A tyrosine stood at the centre of this site, on a strand that offered a binder both backbone hydrogen bonds and a row of side chains to lean against. It belonged to the target, a transthyretin/hydroxyisourate hydrolase domain-containing protein, and the starting design was a 69-residue minibinder.

Target sequence: MKLVVSVMDGTNGQPADGLSVRLEQFGLDGWRRIWKGITGEDGRSGCAVSPGEIDGFSRLTLETDRYFATLGLRPFYSHITVELSGGEPHDRQELSVVLTPHGYVVCGAG

Starting design: GLREVRVRVRAEINGLTRRMDEVVEVPADEPVDVEVGLAVGPYEVVFSAELPADADEIEFSLERDLPPQ

Here is the predicted structure of the unmutated complex.
């Protein structure tokens, strides 16, 4: 599976560059971080998840407090966690996100 | 391809109002799940819905008076 997250900063209409993200999967030993990344100048970050890991639930966390702090802003949300379907045979899963200090929009296709 | 979806939100709690009006690019010709989180004063409001494949806009609205917590 390939996971891609695309993030726009709603305060300025630009891609959210430098947003830290992490992916965790629920496995035999509980939640385990399997990837972390940072969005680029295009607001995107992504990873490949090995087929041999687990069938189960995944979650993606966007570290919004660190992102907005670099802009001199204090957000309402310290982080945003998106739960993902695990075990699906999709080659690609994409999330589209818009962030503001006081709110967010997350759109995902299954 | 891609389509643009306009997401509009209005929430009012105890006389405090917050709005969002955002455009998001999503896959064309398939439904997408939409979640919106929004702070209104000390409160958080969360909306969620599935947007049909042929829709390019969605609107959420809420008005409540809540007791002090």
């Amino acid at each position: 599976m390939k996971l891609v997250v695309s993030v726009m900063d709603g305060t300025n209409g630009q891609p959210a560059d430098g947003l830290s993200v992490r992916l965790e999967q629920f496995g035999l030993d509980g939640w385990r971080r399997i990837w972390k990344g940072i969005t680029g100048e295009d607001g995107r970050s992504g990873c490949a998840v090995s087929p041999g890991e687990i069938d189960g639930f995944s979650r993606l966390t966007l570290e919004t407090d660190r992102y907005f702090a670099t802009l001199g802003l204090r957000p309402f949300y310290s982080h945003i966690t998106v739960e993902l379907s695990g075990g699906e045979p999709h080659d690609r899963q994409e999330l589209s996100v818009v962030l503001t200090p006081h709110g967010y929009v997350v759109c995902g296709a299954g | 391809g891609l389509r643009e979806v306009r997401v509009r939100v209005r929430a009012e709690i105890n006389g405090l109002t917050r709005r969002m009006d955002e455009v998001v690019e999503v896959p064309a010709d398939e439904p997408v799940d939409v979640e919106v989180g929004l702070a209104v004063g000390p409160y958080e409001v969360v909306f969620s819905a599935e947007l049909p494949a042929d829709a390019d806009e969605i609107e959420f609205s809420l008005e409540r008076d809540l007791p002090p917590q």

All structures and outcomes here came from computation, with no affinity ever measured.

The tyrosine was the target's Y104. Binder strand 3 ran alongside it, pairing its backbone with target residues H102, Y104, V106 and G108. Strands 1 and 2 covered the target's V105 and its neighbours, while strand 4 reached the target's loop residues F76 and Y77. Each candidate carried substitutions in the binder and was compared with the reference, the best design up to that point.

## Candidate 1: E30S

The binder's E30, in a loop, only grazed the target's A109. E30S was expected to leave binding as it was. Serine made the same faint contact, suggesting that the glutamate contributed little in this design.

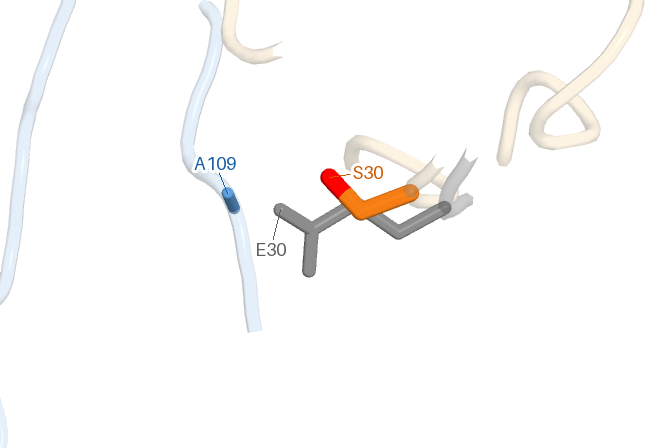
E30S beside the target's A109, with the old side chain in gray, the new one in orange and target residues in blue. Each close-up shows one of several predicted models, with close polar atoms joined by dashes; the text follows the consensus of the predictions, so the two can differ.

## Candidate 2: E44P

On strand 4, E44 lay against the target's F76 and Y77 and hydrogen-bonded to the latter. Placed in the reference, E44P shifted predicted binding favorably, and this candidate became the new reference. Proline kept only the F76 contact. A small nonpolar ring may suit that aromatic neighbour better than a carboxylate, or it may have stiffened the backbone usefully.

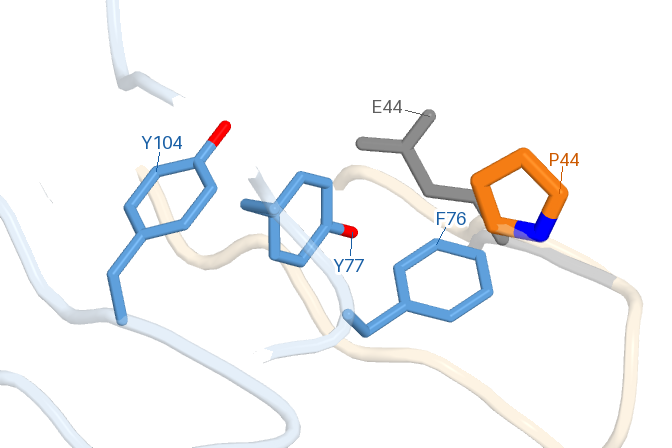
E44P with the target's F76, Y77 and Y104.

## Candidate 3: V7Y and V36L

V7 on strand 1 and V36 on strand 3 both rested on the target's V105. Per the model, enlarging them to tyrosine and leucine probably lowered affinity sharply. Both still touched V105, and tyrosine also reached the target's C107, but the binder's E22 lost its V105 contact. Crowding was a plausible cause, though neither substitution could be blamed alone.

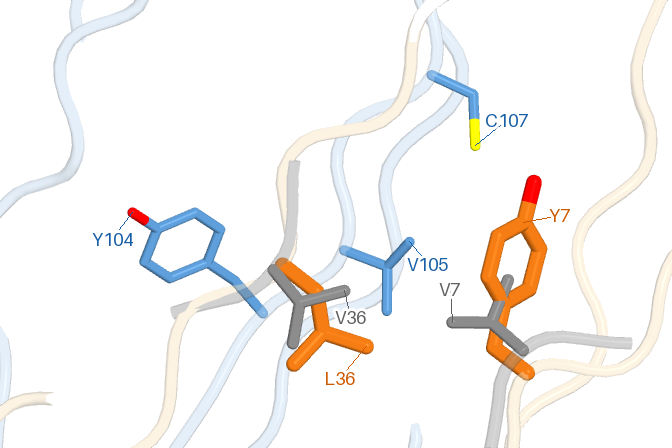
V7Y and V36L with the target's Y104, V105 and C107.

## Candidate 4: E22V

E22 on strand 2 lay across the target's V98 and V105. E22V was expected to make no real difference to binding. Valine kept only V98, and the binder's V24 also slipped off V105. Those contacts seemed dispensable, as did the charge.

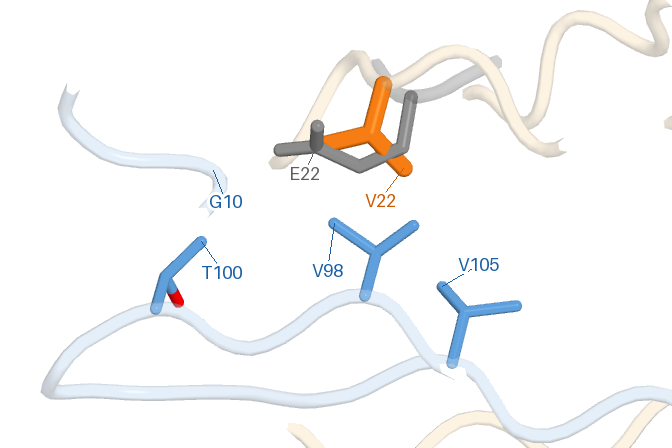
E22V near the target's G10, V98, T100 and V105.

## Candidate 5: V7W and R18Q

V7 touched the target's V105, and R18 on strand 2 touched its H102. Introducing V7W and R18Q moved predicted binding far in the unfavorable direction. Both new residues kept those partners, but the binder's E22 again lost V105. A second large drop with an aromatic at position 7 suggested limited room there, although it was never changed alone.

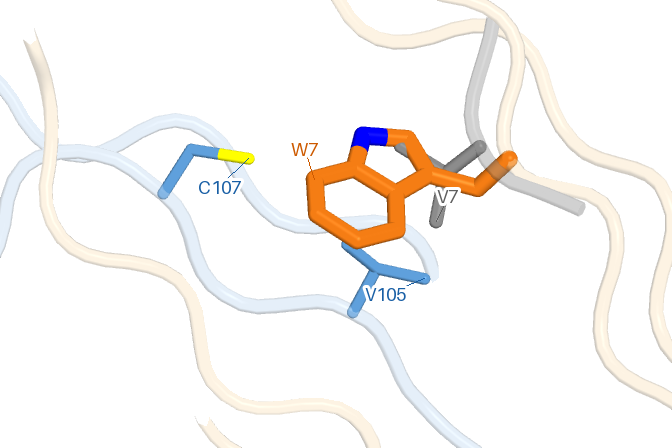
V7W beside the target's V105 and C107.

## Candidate 6: E35Y and P44V

E35 on strand 3 leaned on and hydrogen-bonded to the target's Y104, while its backbone paired with V106. The binder's P44 touched the target's F76. According to the model, E35Y with P44V probably cost a great deal of affinity. Tyrosine kept only the backbone pairing, while valine touched both F76 and Y77. Losing the helpful proline may have mattered, as may the bulk at position 35.

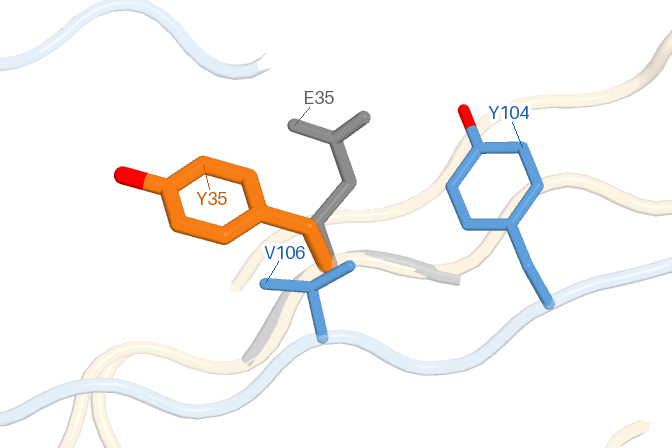
E35Y with the target's Y104 and V106.

## Candidate 7: E35S and V45F

Here E35, the partner of the target's Y104, became serine, and V45 on strand 4, which just brushed the target's Y77, became phenylalanine. The pair was expected to leave binding about the same. Serine lost Y104 but stayed paired with V106, and phenylalanine remained marginal. The side-chain bond to Y104 therefore looked inessential, unless V45F compensated in some unseen way.

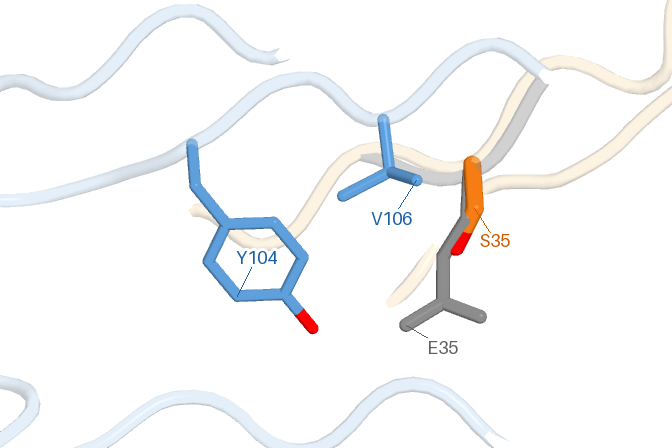
E35S with the target's Y104 and V106.

## Candidate 8: E35Q and G41R

E35Q altered the same partner of the target's Y104, and G41R replaced a loop glycine at the fringe of the target's F76. Together they shifted predicted binding unfavorably. Glutamine preserved all of glutamate's contacts, and arginine found no lasting partner. Contacts explained little here, though the loop may have needed glycine's backbone freedom.

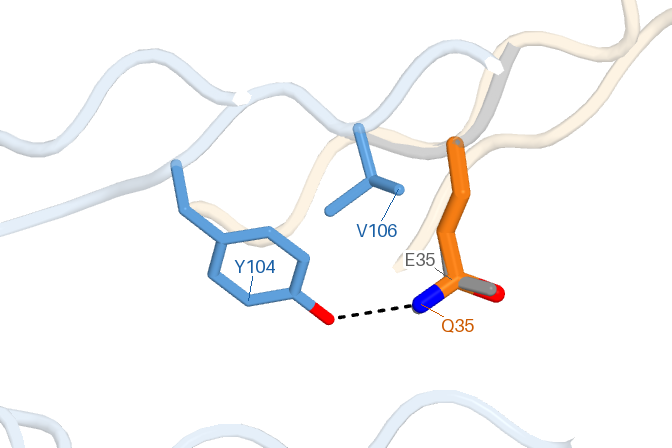
E35Q with the target's Y104 and V106.

## Candidate 9: D33R and A55E

D33 on strand 3 paired its backbone with the target's G108, while A55 sat in a loop with no stable target contact. Per the model, D33R with A55E probably boosted affinity, and both were carried forward in the new reference.

Neither residue gained a contact itself. Elsewhere, the binder's P27 met the target's E94, and its E30 hydrogen-bonded to the backbone of the target's G110, while its V24 and V32 lost V105 and G108, respectively. The binder may have settled differently at this end of the site, but the two substitutions could not be separated.

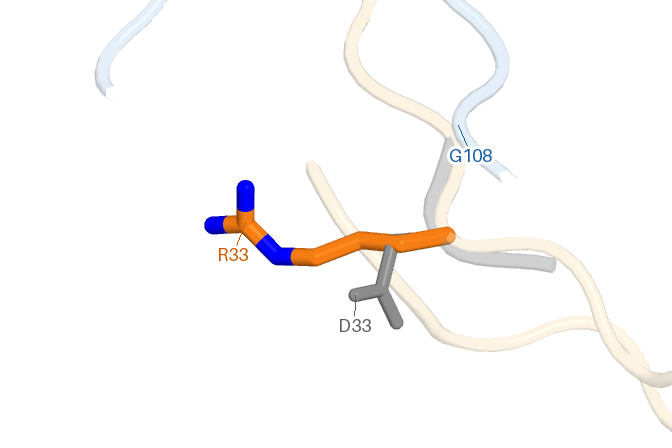
D33R beside the target's G108.

## Candidate 10: V24M

V24 on strand 2 rested on the target's S96 and C107. V24M was expected to leave binding essentially unchanged. Methionine additionally reached the target's V97, V98 and V105, while the binder's E30 lost its bond to G110. The wider coverage either added little or was offset by that loss.

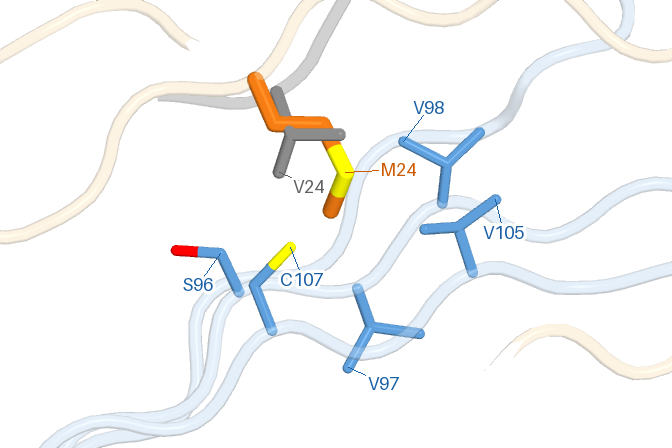
V24M among the target's S96, V97, V98, V105 and C107.

## Candidate 11: E30P

By now E30 formed a salt bridge with the target's R92, touched A109 and hydrogen-bonded to the G110 backbone. In this reference, E30P changed predicted binding for the worse. Proline held no lasting contact, although the binder's P31 gained a backbone bond to G110 and its V24 regained V105. Unlike the earlier serine, proline removed a glutamate that was engaged with the target, and it may also have constrained the loop.

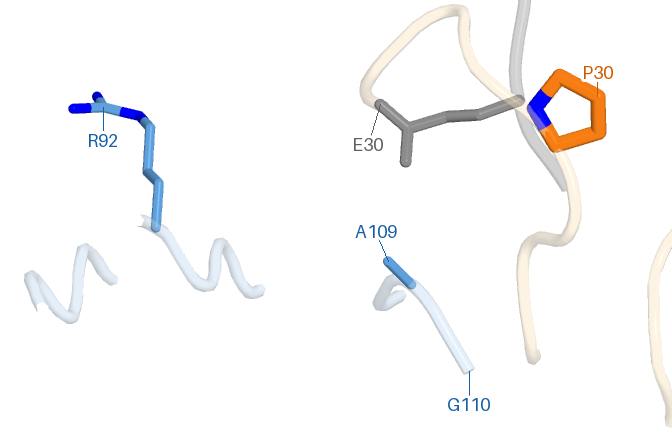
E30P with the target's R92, A109 and G110.

## Candidate 12: L2R and V24M

L2 on strand 1 had no consistent target contact, and V24 touched the target's S96 and C107. The model indicated that L2R with V24M probably did not alter affinity. Arginine formed a salt bridge with the target's E94 and methionine spread out as before, while the binder's E22 lost V105. Again, added contacts brought no evident benefit.

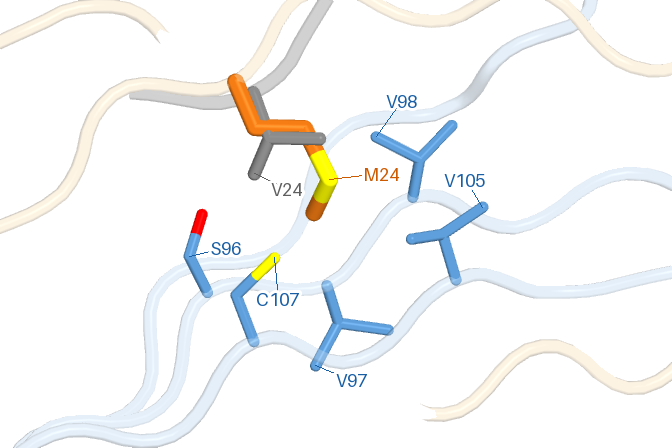
V24M with the target's S96, V97, V98, V105 and C107.

## Candidate 13: E35D and L38I

On strand 3, E35 engaged the target's Y104, and L38 made a backbone hydrogen bond to its Y77. E35D with L38I was expected to weaken binding. The backbone bonds survived, but aspartate lost Y104, and the binder's P27 and E30 lost their links to E94 and G110. Since serine had been tolerated without touching Y104, aspartate's poor fit to strands or isoleucine's branching seemed likelier causes.

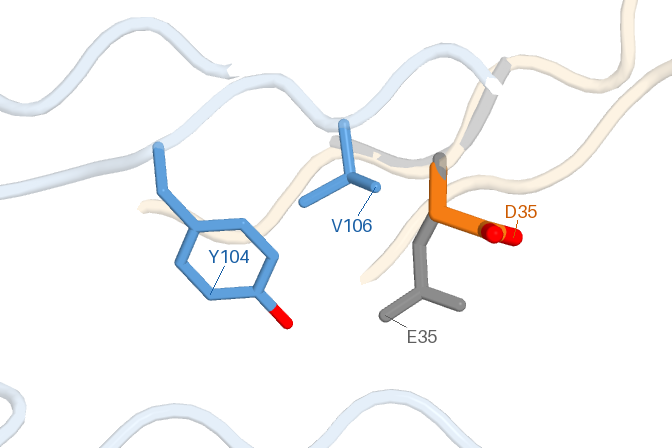
E35D with the target's Y104 and V106.

## Candidate 14: L2R and A53P

Neither L2 nor the loop residue A53 made regular contact with the target. Added to the reference, L2R and A53P left predicted binding where it was. Proline stayed out of the interface. Arginine bridged to the target's E94 but also sat near the target's R44, where repulsion may have offset the attraction.

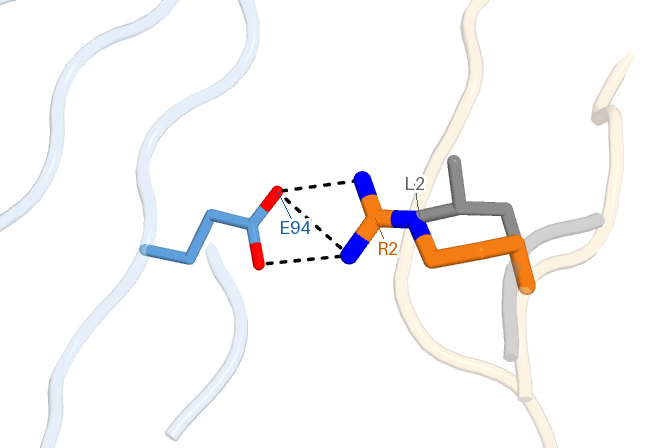
L2R beside the target's E94.

## Candidate 15: L2R and E22V

L2 lay clear of the target, while E22 touched the target's V98 and V105. Per the model, L2R with E22V probably had little effect on affinity. Arginine had the same two charged neighbours, and valine this time kept both contacts. Position 22 seemed to need only some hydrocarbon surface, which either side chain could supply.

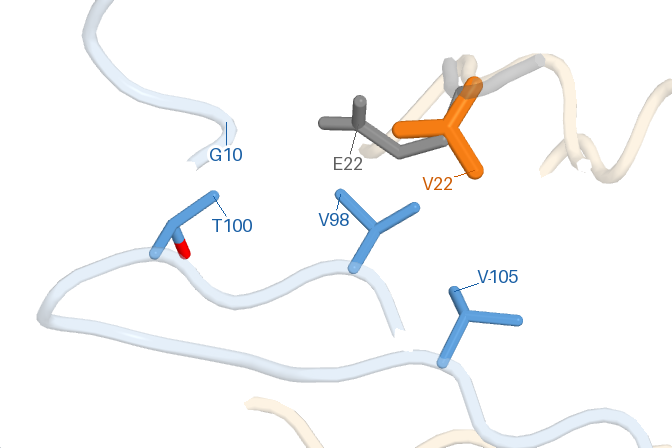
E22V with the target's G10, V98, T100 and V105.

## Candidate 16: L38Y and A39G

L38 bonded through its backbone to the target's Y77, while A39 touched the target's F76 and paired with H102. L38Y with A39G was expected to reduce binding. Tyrosine reached the target's H102 and G103, but glycine lost F76. The binder's M20 also came away from G103 and Y104, though its V24 regained V105. The ring may have displaced M20, or the flexible glycine may have loosened the strand.

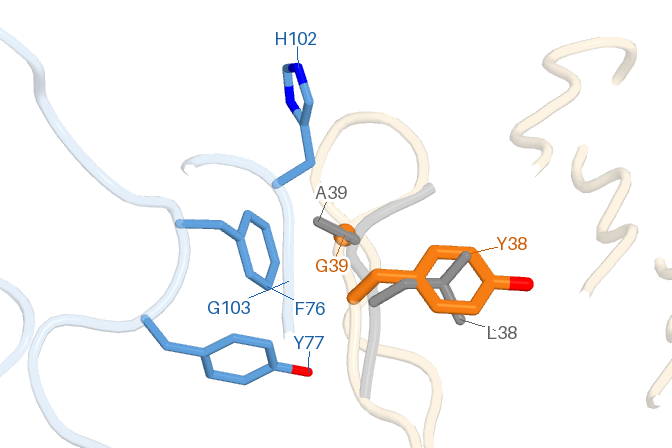
L38Y and A39G with the target's F76, Y77, H102 and G103.

## Candidate 17: L2R

L2, still without a target partner, was now changed alone. In the reference, L2R left predicted binding about level. Arginine again lay between the target's E94 and R44, reinforcing the impression that a peripheral salt bridge was worth little beside a like charge.

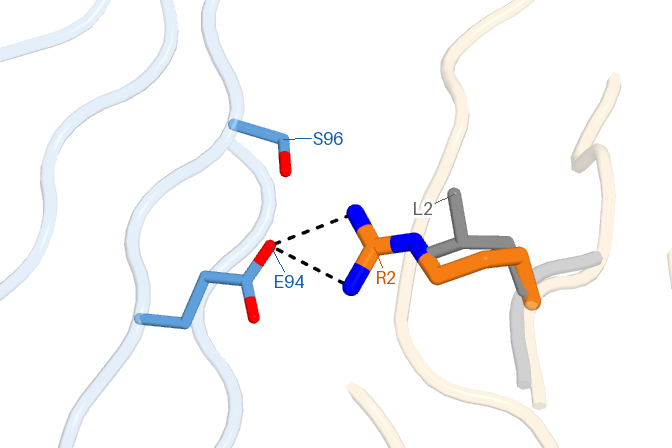
L2R near the target's E94 and S96.

## Candidate 18: R18A and L38M

R18 lay against the target's H102, and L38 made its backbone bond to the target's Y77. By the model's estimate, R18A with L38M probably did not change affinity. Alanine lost H102, while methionine kept the bond to Y77. A flexible, unbranched side chain apparently fitted at position 38.

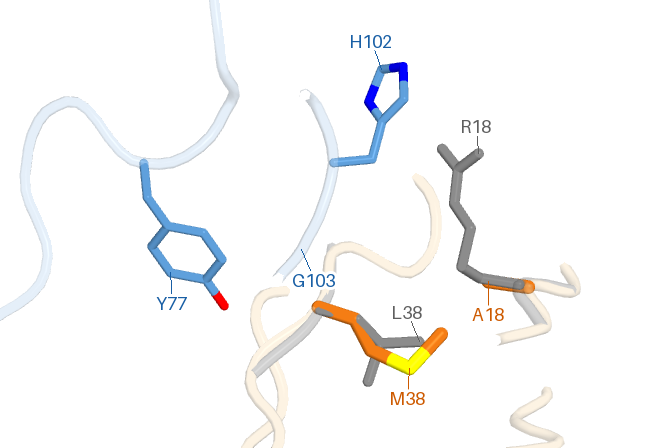
L38M and R18A with the target's Y77, H102 and G103.

## Candidate 19: R18S

R18, the neighbour of the target's H102, became serine. R18S was expected to leave binding much as before. Serine had no lasting target contact, so the arginine appeared to add little.

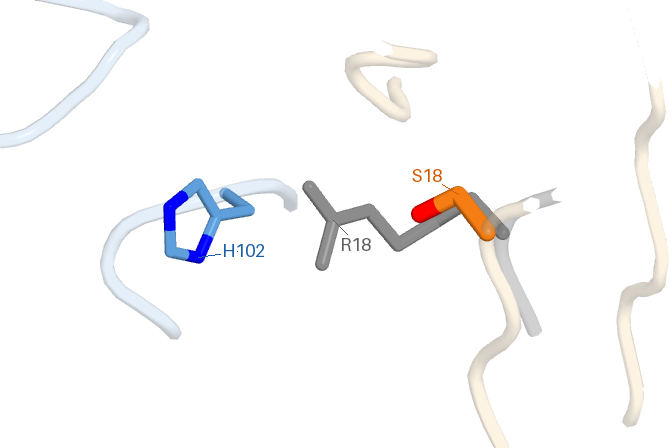
R18S beside the target's H102.

## What the target wanted

The best design was candidate 9, carrying E44P, D33R and A55E. It was predicted to bind better than the start, with a confidently modelled interface.

Final design: GLREVRVRVRAEINGLTRRMDEVVEVPADEPVRVEVGLAVGPYPVVFSAELPADEDEIEFSLERDLPPQ

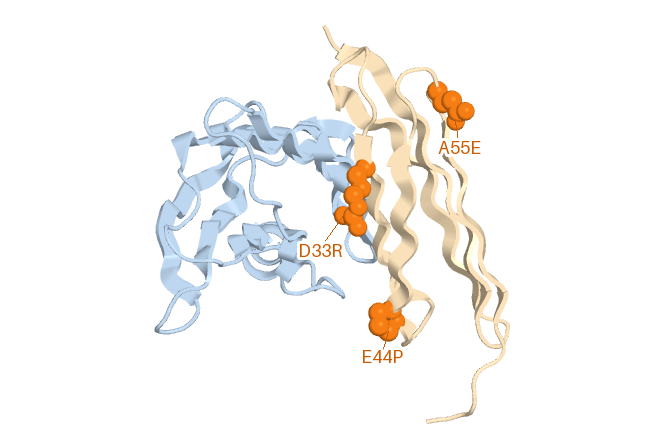
The final complex, with the target in pale blue, the binder in pale orange and side chains that differ from the start as orange spheres.

The predicted interface rested on backbone pairing from binder positions 33, 35, 37 and 39 to the target's G108, V106, Y104 and H102. Around it, the predictions favored keeping compact valines at 7 and 36 over the target's V105, alanine at 39 and proline at 44 against F76, and M20 over G103 and Y104. At the other end, they favored R33 together with E55, and glutamate over proline at 30 once it reached the target's R92.

Glutamate or serine suited binder position 35, and leucine or methionine suited 38. Positions 2, 18, 22 and 24 tolerated change without predicted gain.

The predictions argued most strongly against the pairs containing an aromatic at 7, and against tyrosine at 35 combined with loss of P44. They also disfavored E35Q with G41R, E35D with L38I, and L38Y with A39G. Overall, they favored a closely fitted strand with compact side chains at its tight spots, and gave little reward for extra contacts alone.